The binder covers a largely helical surface of an MBL fold metallo-hydrolase from Bacteroidales, where charged side chains lie among leucines and tyrosines and the adjoining loops form a rim. The binder is a nanobody, numbered sequentially along its chain. All structures and binding effects here are computed, not measured, and may be mistaken.

Target sequence: MEISDESSLAINDTLIECFDVCSKNVVQTGFRMTFGCGEKLVCLGDESLTEDNLRKIQGCDTLICGAFCRYEDKDTYKPYEKHHHTVRDVAILAEKAKVKNLVLVHSEDDNLEKRQGLYKTEASKYYSGNVFIPVDGERLAF

Starting nanobody: QVQLVETGGGLVQPGGSLRLSCTASGFIDSNDVWTWYRQAPGKQRELVAVILGYNGRTNYTDSVRGRFTISRDNTKNMVYLQMNSLKPEDTAVYYCNVGLLDSWGQGTQVTVSS

At the start, the nanobody's CDR1 meets target E95, K96 and K98, its CDR2 lies against Y126, and its CDR3 reaches L54, R55, Q58, K96 and A97. Its framework adds contacts, including those with target R88 and I92. Every mutation is in the nanobody, and each trial is compared with the current lead, initially this design.

## Trial 1: L52Q/L101K

What happens with L52Q in CDR2 and L101K in CDR3? Predicted affinity is far lower. L52 rests against target Y126, whereas L101 only grazes target E51. The variant cannot be placed reliably, so its contacts are unknown. A polar glutamine may be a poor partner for the tyrosine ring, though the new lysine could also contribute.

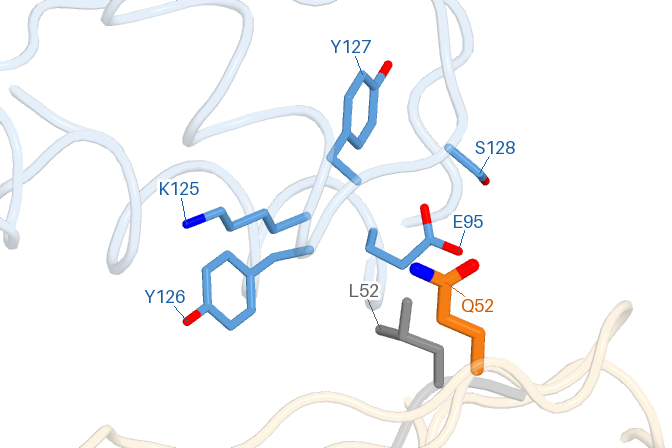
L52Q is shown near target E95, Y126 and Y127, with the old side chain gray, the new one orange and target residues blue. Throughout, dashed lines are the polar contacts of just the one model drawn; only those that persist from model to model count as bonds in the text.

## Trial 2: G99P/L100F

How does CDR3 respond to G99P/L100F? The variant is expected to be a much weaker binder. In the lead, G99 skims target L54 and K96, and L100 nestles among L54, Q58, K96 and A97. No dependable pose emerges after the change. Proline restricts the backbone and phenylalanine adds bulk, and this pair alone cannot separate the two effects.

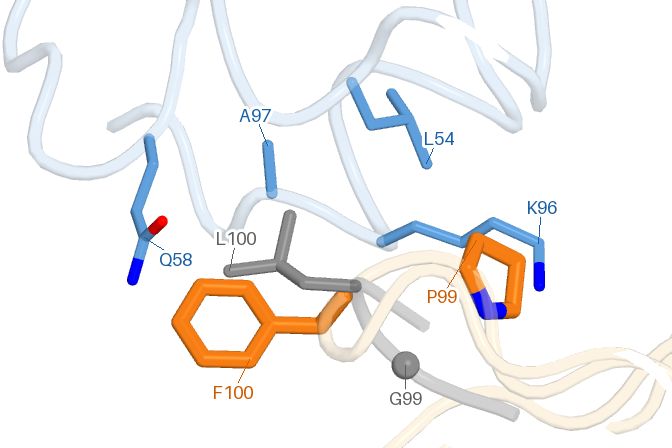
G99P/L100F is overlaid on the earlier pose beside target L54, Q58, K96 and A97.

## Trial 3: V33I/L101N

What comes of V33I in CDR1 with L101N in CDR3? The modelled interaction gets much stronger, and this becomes the current lead. Like the valine, I33 lies against target E95 and K96, where its extra carbon may fit their aliphatic stems better. N101 trades a faint touch on target E51 for no lasting contact, possibly replacing exposed hydrophobic surface with a group suited to water.

Nearby, binder T35 loses its hydrogen bond and packing with target K96, and binder Y37 hydrogen bonds to that lysine instead. Binder D29 and N59 gain packing against target K98 and K125, respectively. Neither mutation can be credited alone.

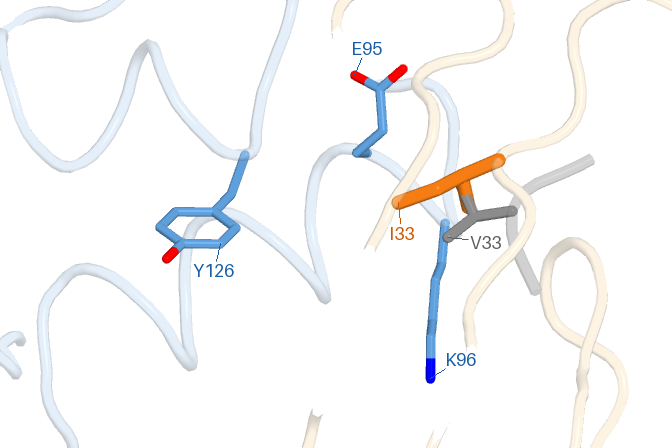
V33I is shown with target E95, K96 and Y126.

## Trial 4: D32Y/L52N

Where does D32Y in CDR1 with L52N in CDR2 take the design? It is predicted to bind far more weakly, and its position on the target is uncertain. D32 forms a salt bridge with target K98, and L52 now contacts both E95 and Y126. Tyrosine removes the complementary charge and asparagine removes hydrophobic surface, so either could be costly.

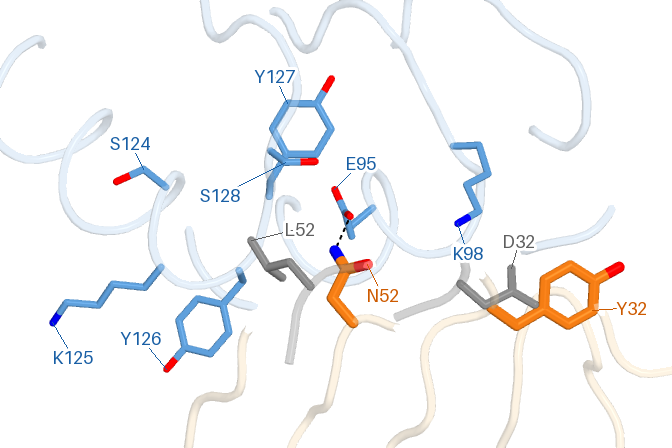
D32Y/L52N is shown with target E95, K98 and Y126.

## Trial 5: L100F/D102G

What does L100F/D102G do in CDR3? Predicted affinity is about unchanged, and the lead stays. F100 keeps the leucine's contacts with target L54, Q58, K96 and A97 and also reaches I57 and L93. D102 only brushes target E51 in this lead, as does G102. The site evidently has room for a ring, although the wider contact brings this pair no net gain. That makes proline the likelier problem in trial 2.

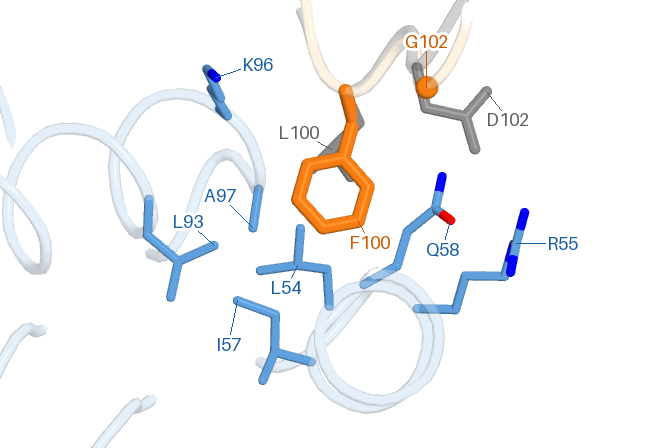
L100F/D102G is shown with target L54, I57, Q58, L93, K96 and A97.

## Trial 6: D29S/L52N

How does D29S in CDR1 fare alongside L52N? This variant is far inferior by the score and has no trustworthy placement. D29 both leans against target K98 and pairs with its charge, which a neutral serine cannot match. L52N again puts a polar amide where leucine meets target E95 and Y126.

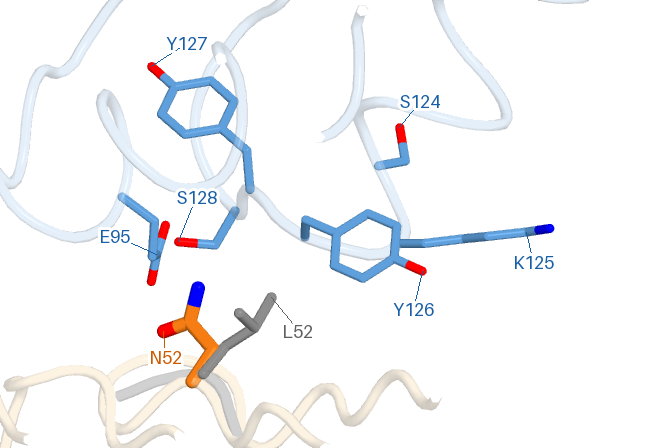
L52N is overlaid on the earlier pose near target E95, Y126 and Y127.

## Trial 7: V50K/L52R

What is the effect of V50K/L52R in CDR2? The modelled interaction gets much weaker, with no clear binding arrangement. Both original side chains touch target Y126. Arginine might in principle pair with target E95, but burying long, charged side chains against the tyrosine, near target K125, probably costs more than it returns.

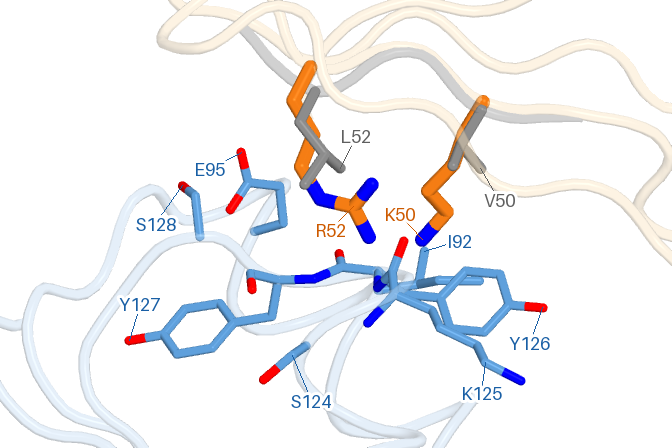
V50K/L52R is overlaid on the earlier pose beside target I92, E95, K125 and Y126.

## Trial 8: L52N/D102S

What if L52N is paired with D102S in CDR3? Predicted affinity is again far lower, and the pose is unresolved. D102 hardly engages the target in this lead, and its replacement was tolerated in trial 5. Suspicion therefore falls on the loss of leucine against target E95 and Y126, especially as L52N has now fared alike with three different partners.

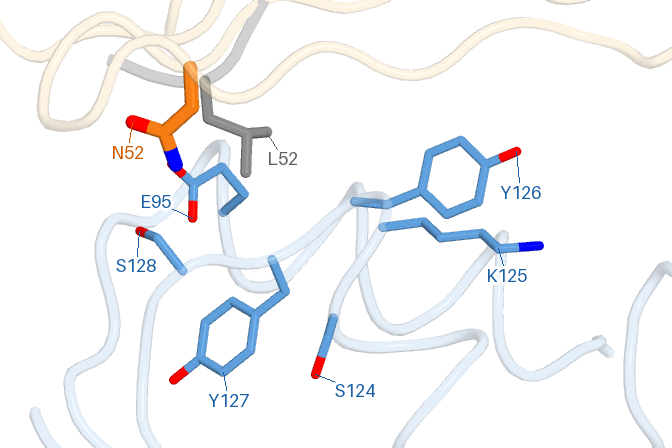
L52N is superposed on the earlier pose with target E95, K125 and Y126.

## Trial 9: D32Y/N55G

How do D32Y in CDR1 and N55G in CDR2 work together? The variant is expected to be a weaker binder. Y32 lies against target K98 but cannot form the aspartate's salt bridge, and binder D29 stops packing against that lysine. G55 loses the asparagine's fleeting contact with target S128. The missing charge pair is a plausible cause, although glycine may also loosen CDR2.

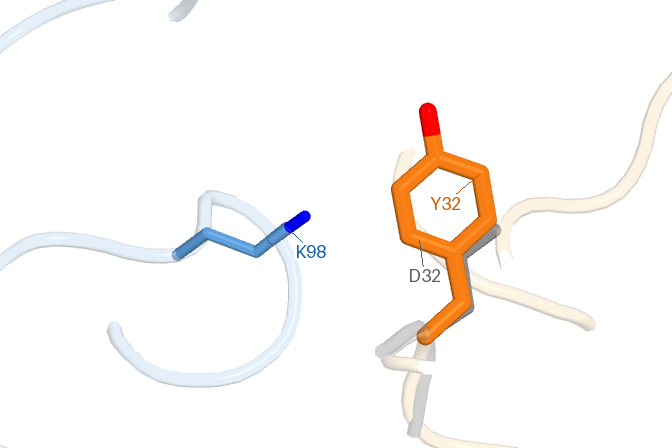
D32Y is shown beside target K98.

## Trial 10: L52I/L100M

What follows from L52I in CDR2 and L100M in CDR3? The design is predicted to bind more tightly and becomes the current lead. I52 keeps target E95 and Y126 and adds Y127. M100 meets the same target L54, Q58, K96 and A97 as leucine, while binder Y37 loses its hydrogen bond to K96. Both mutations preserve hydrophobic character and may refine the fit, but their separate shares are unknown.

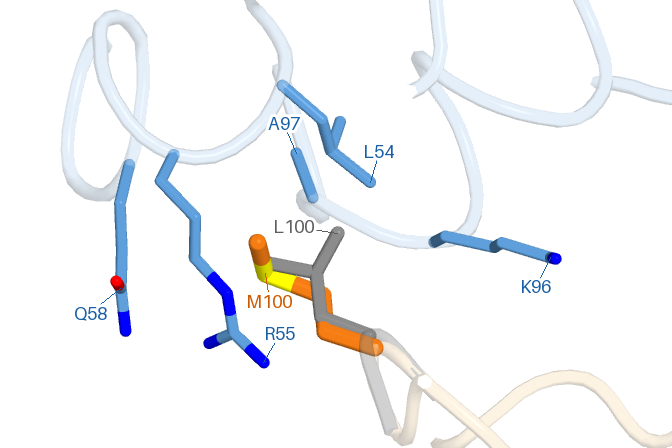
L100M is shown among target L54, R55, Q58, K96 and A97.

## Trial 11: D29S/I33P

How does CDR1 take to D29S/I33P? The modelled interaction gets far weaker. S29 scarcely reaches target K98, so the salt bridge is gone. P33 still contacts target E95 and K96, but may distort the loop. Binder I52 loses target Y127, and binder W104 gains packing against target E51, which evidently does not compensate.

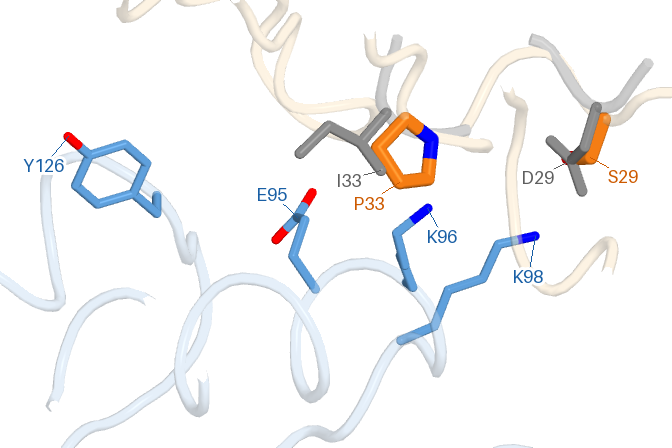
D29S/I33P is shown with target E95, K96, K98 and Y126.

## Trial 12: I52F/G99Q

What results from I52F in CDR2 and G99Q in CDR3? Predicted affinity is much lower, and no convincing pose is found. I52 fits against target E95, Y126 and Y127, while G99 just skims K96. Both replacements are larger, so crowding at either site is a reasonable guess.

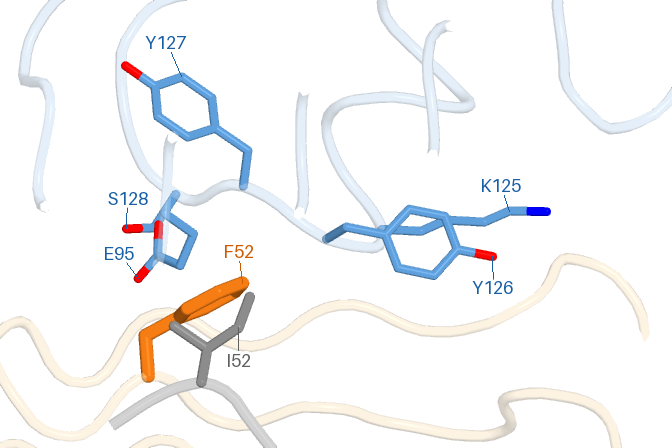
I52F is shown near target E95, Y126 and Y127.

## Trial 13: D32N/G99K

What about D32N in CDR1 with G99K in CDR3? The variant is expected to be a far weaker binder, and its contacts cannot be established. Asparagine keeps roughly the shape of D32 but lacks the charge that pairs with target K98. Lysine at 99 adds bulk and positive charge near target K96, which could repel it.

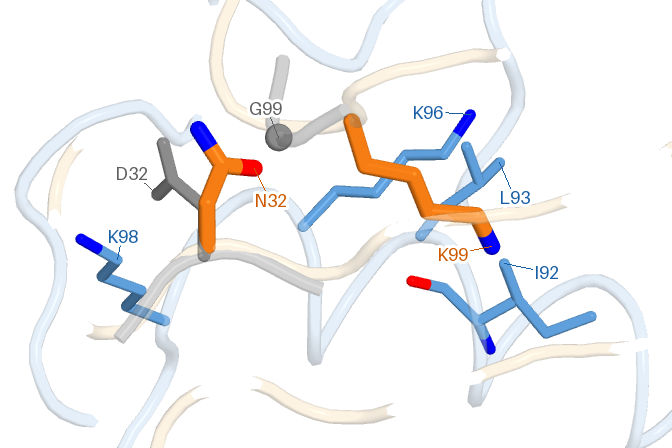
D32N/G99K is overlaid on the earlier pose with target I92, L93, K96 and K98.

## Trial 14: G99A/D102M

How does G99A/D102M affect CDR3? The design is predicted to bind more weakly. Like glycine, A99 makes only slight contact with target K96. In this lead D102 forms a salt bridge with target R55, which M102 exchanges for contact with L54. Binder Y37 regains its hydrogen bond to target K96, but binder I52 loses Y127. The lost bridge may explain the decline, though even alanine could strain the loop.

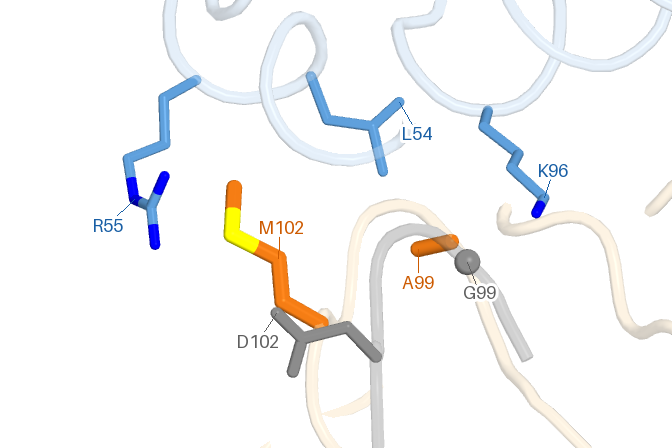
G99A/D102M is shown with target L54, R55 and K96.

## Trial 15: D29W/Y54L

What happens with D29W in CDR1 and Y54L in CDR2? The variant is far inferior by the score. W29 loses the salt bridge to target K98, L54 loses the tyrosine's light touch on target S128, and neither finds a stable partner. The nanobody shifts, with I52 leaving target Y127 and T61 losing its hydrogen bond to target R88. Removing a charged anchor may contribute to this movement.

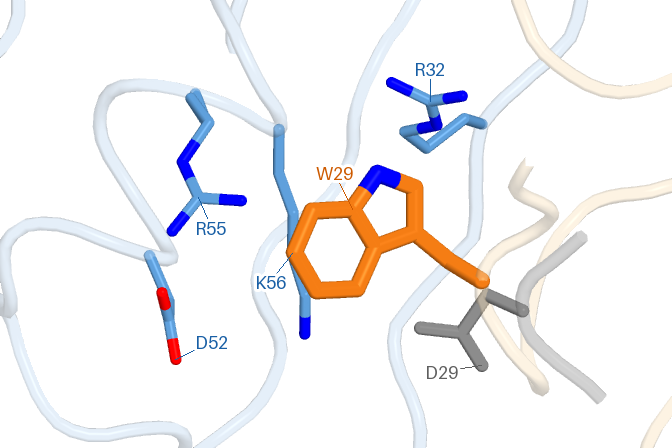
D29W is shown with the old binder laid onto the new pose, near target R32, D52, R55 and K56.

## The resulting design

The overall best is the lead from trial 10, carrying V33I/L52I/L100M/L101N. It is predicted to bind far more tightly than the starting nanobody, with moderate confidence in the interface.

Final nanobody: QVQLVETGGGLVQPGGSLRLSCTASGFIDSNDIWTWYRQAPGKQRELVAVIIGYNGRTNYTDSVRGRFTISRDNTKNMVYLQMNSLKPEDTAVYYCNVGMNDSWGQGTQVTVSS

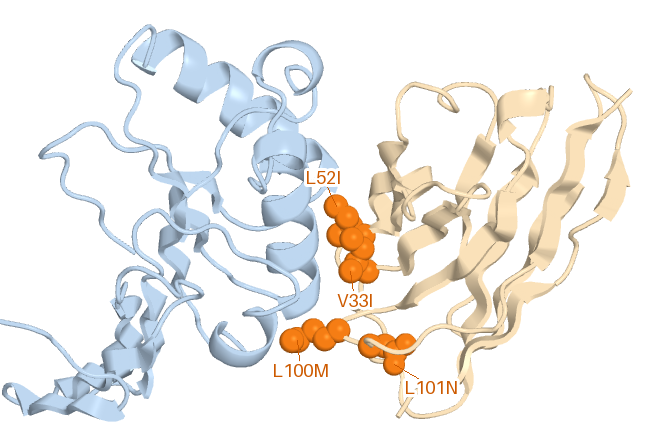
The final complex is shown with the target pale blue, the binder pale orange and side chains that differ from the start as orange spheres.

## What this target wants

The predictions favor aliphatic contacts flanked by charge pairs. Binder V50 and I52 suit target Y126, I33 covers E95 and K96, and leucine or methionine at 100 fits the site around L54 and A97, where phenylalanine also appears tolerated. Aspartates at 29 and 32 complement target K98, and D102 can pair with target R55.

Binder L47 adds packing against target R88, I92 and Y126, while N59 and T61 hydrogen bond to the K125 backbone and R88, respectively. Binder R65 near target K125 remains a possible, untested repulsion.

The predictions argue against polar or charged residues at 52, removing either CDR1 aspartate and replacing G99, and they suggest caution with proline at 33 or a ring at 52. Because every mutation came with a partner, these preferences are inferences, and the recurring pattern at 52 is the best supported.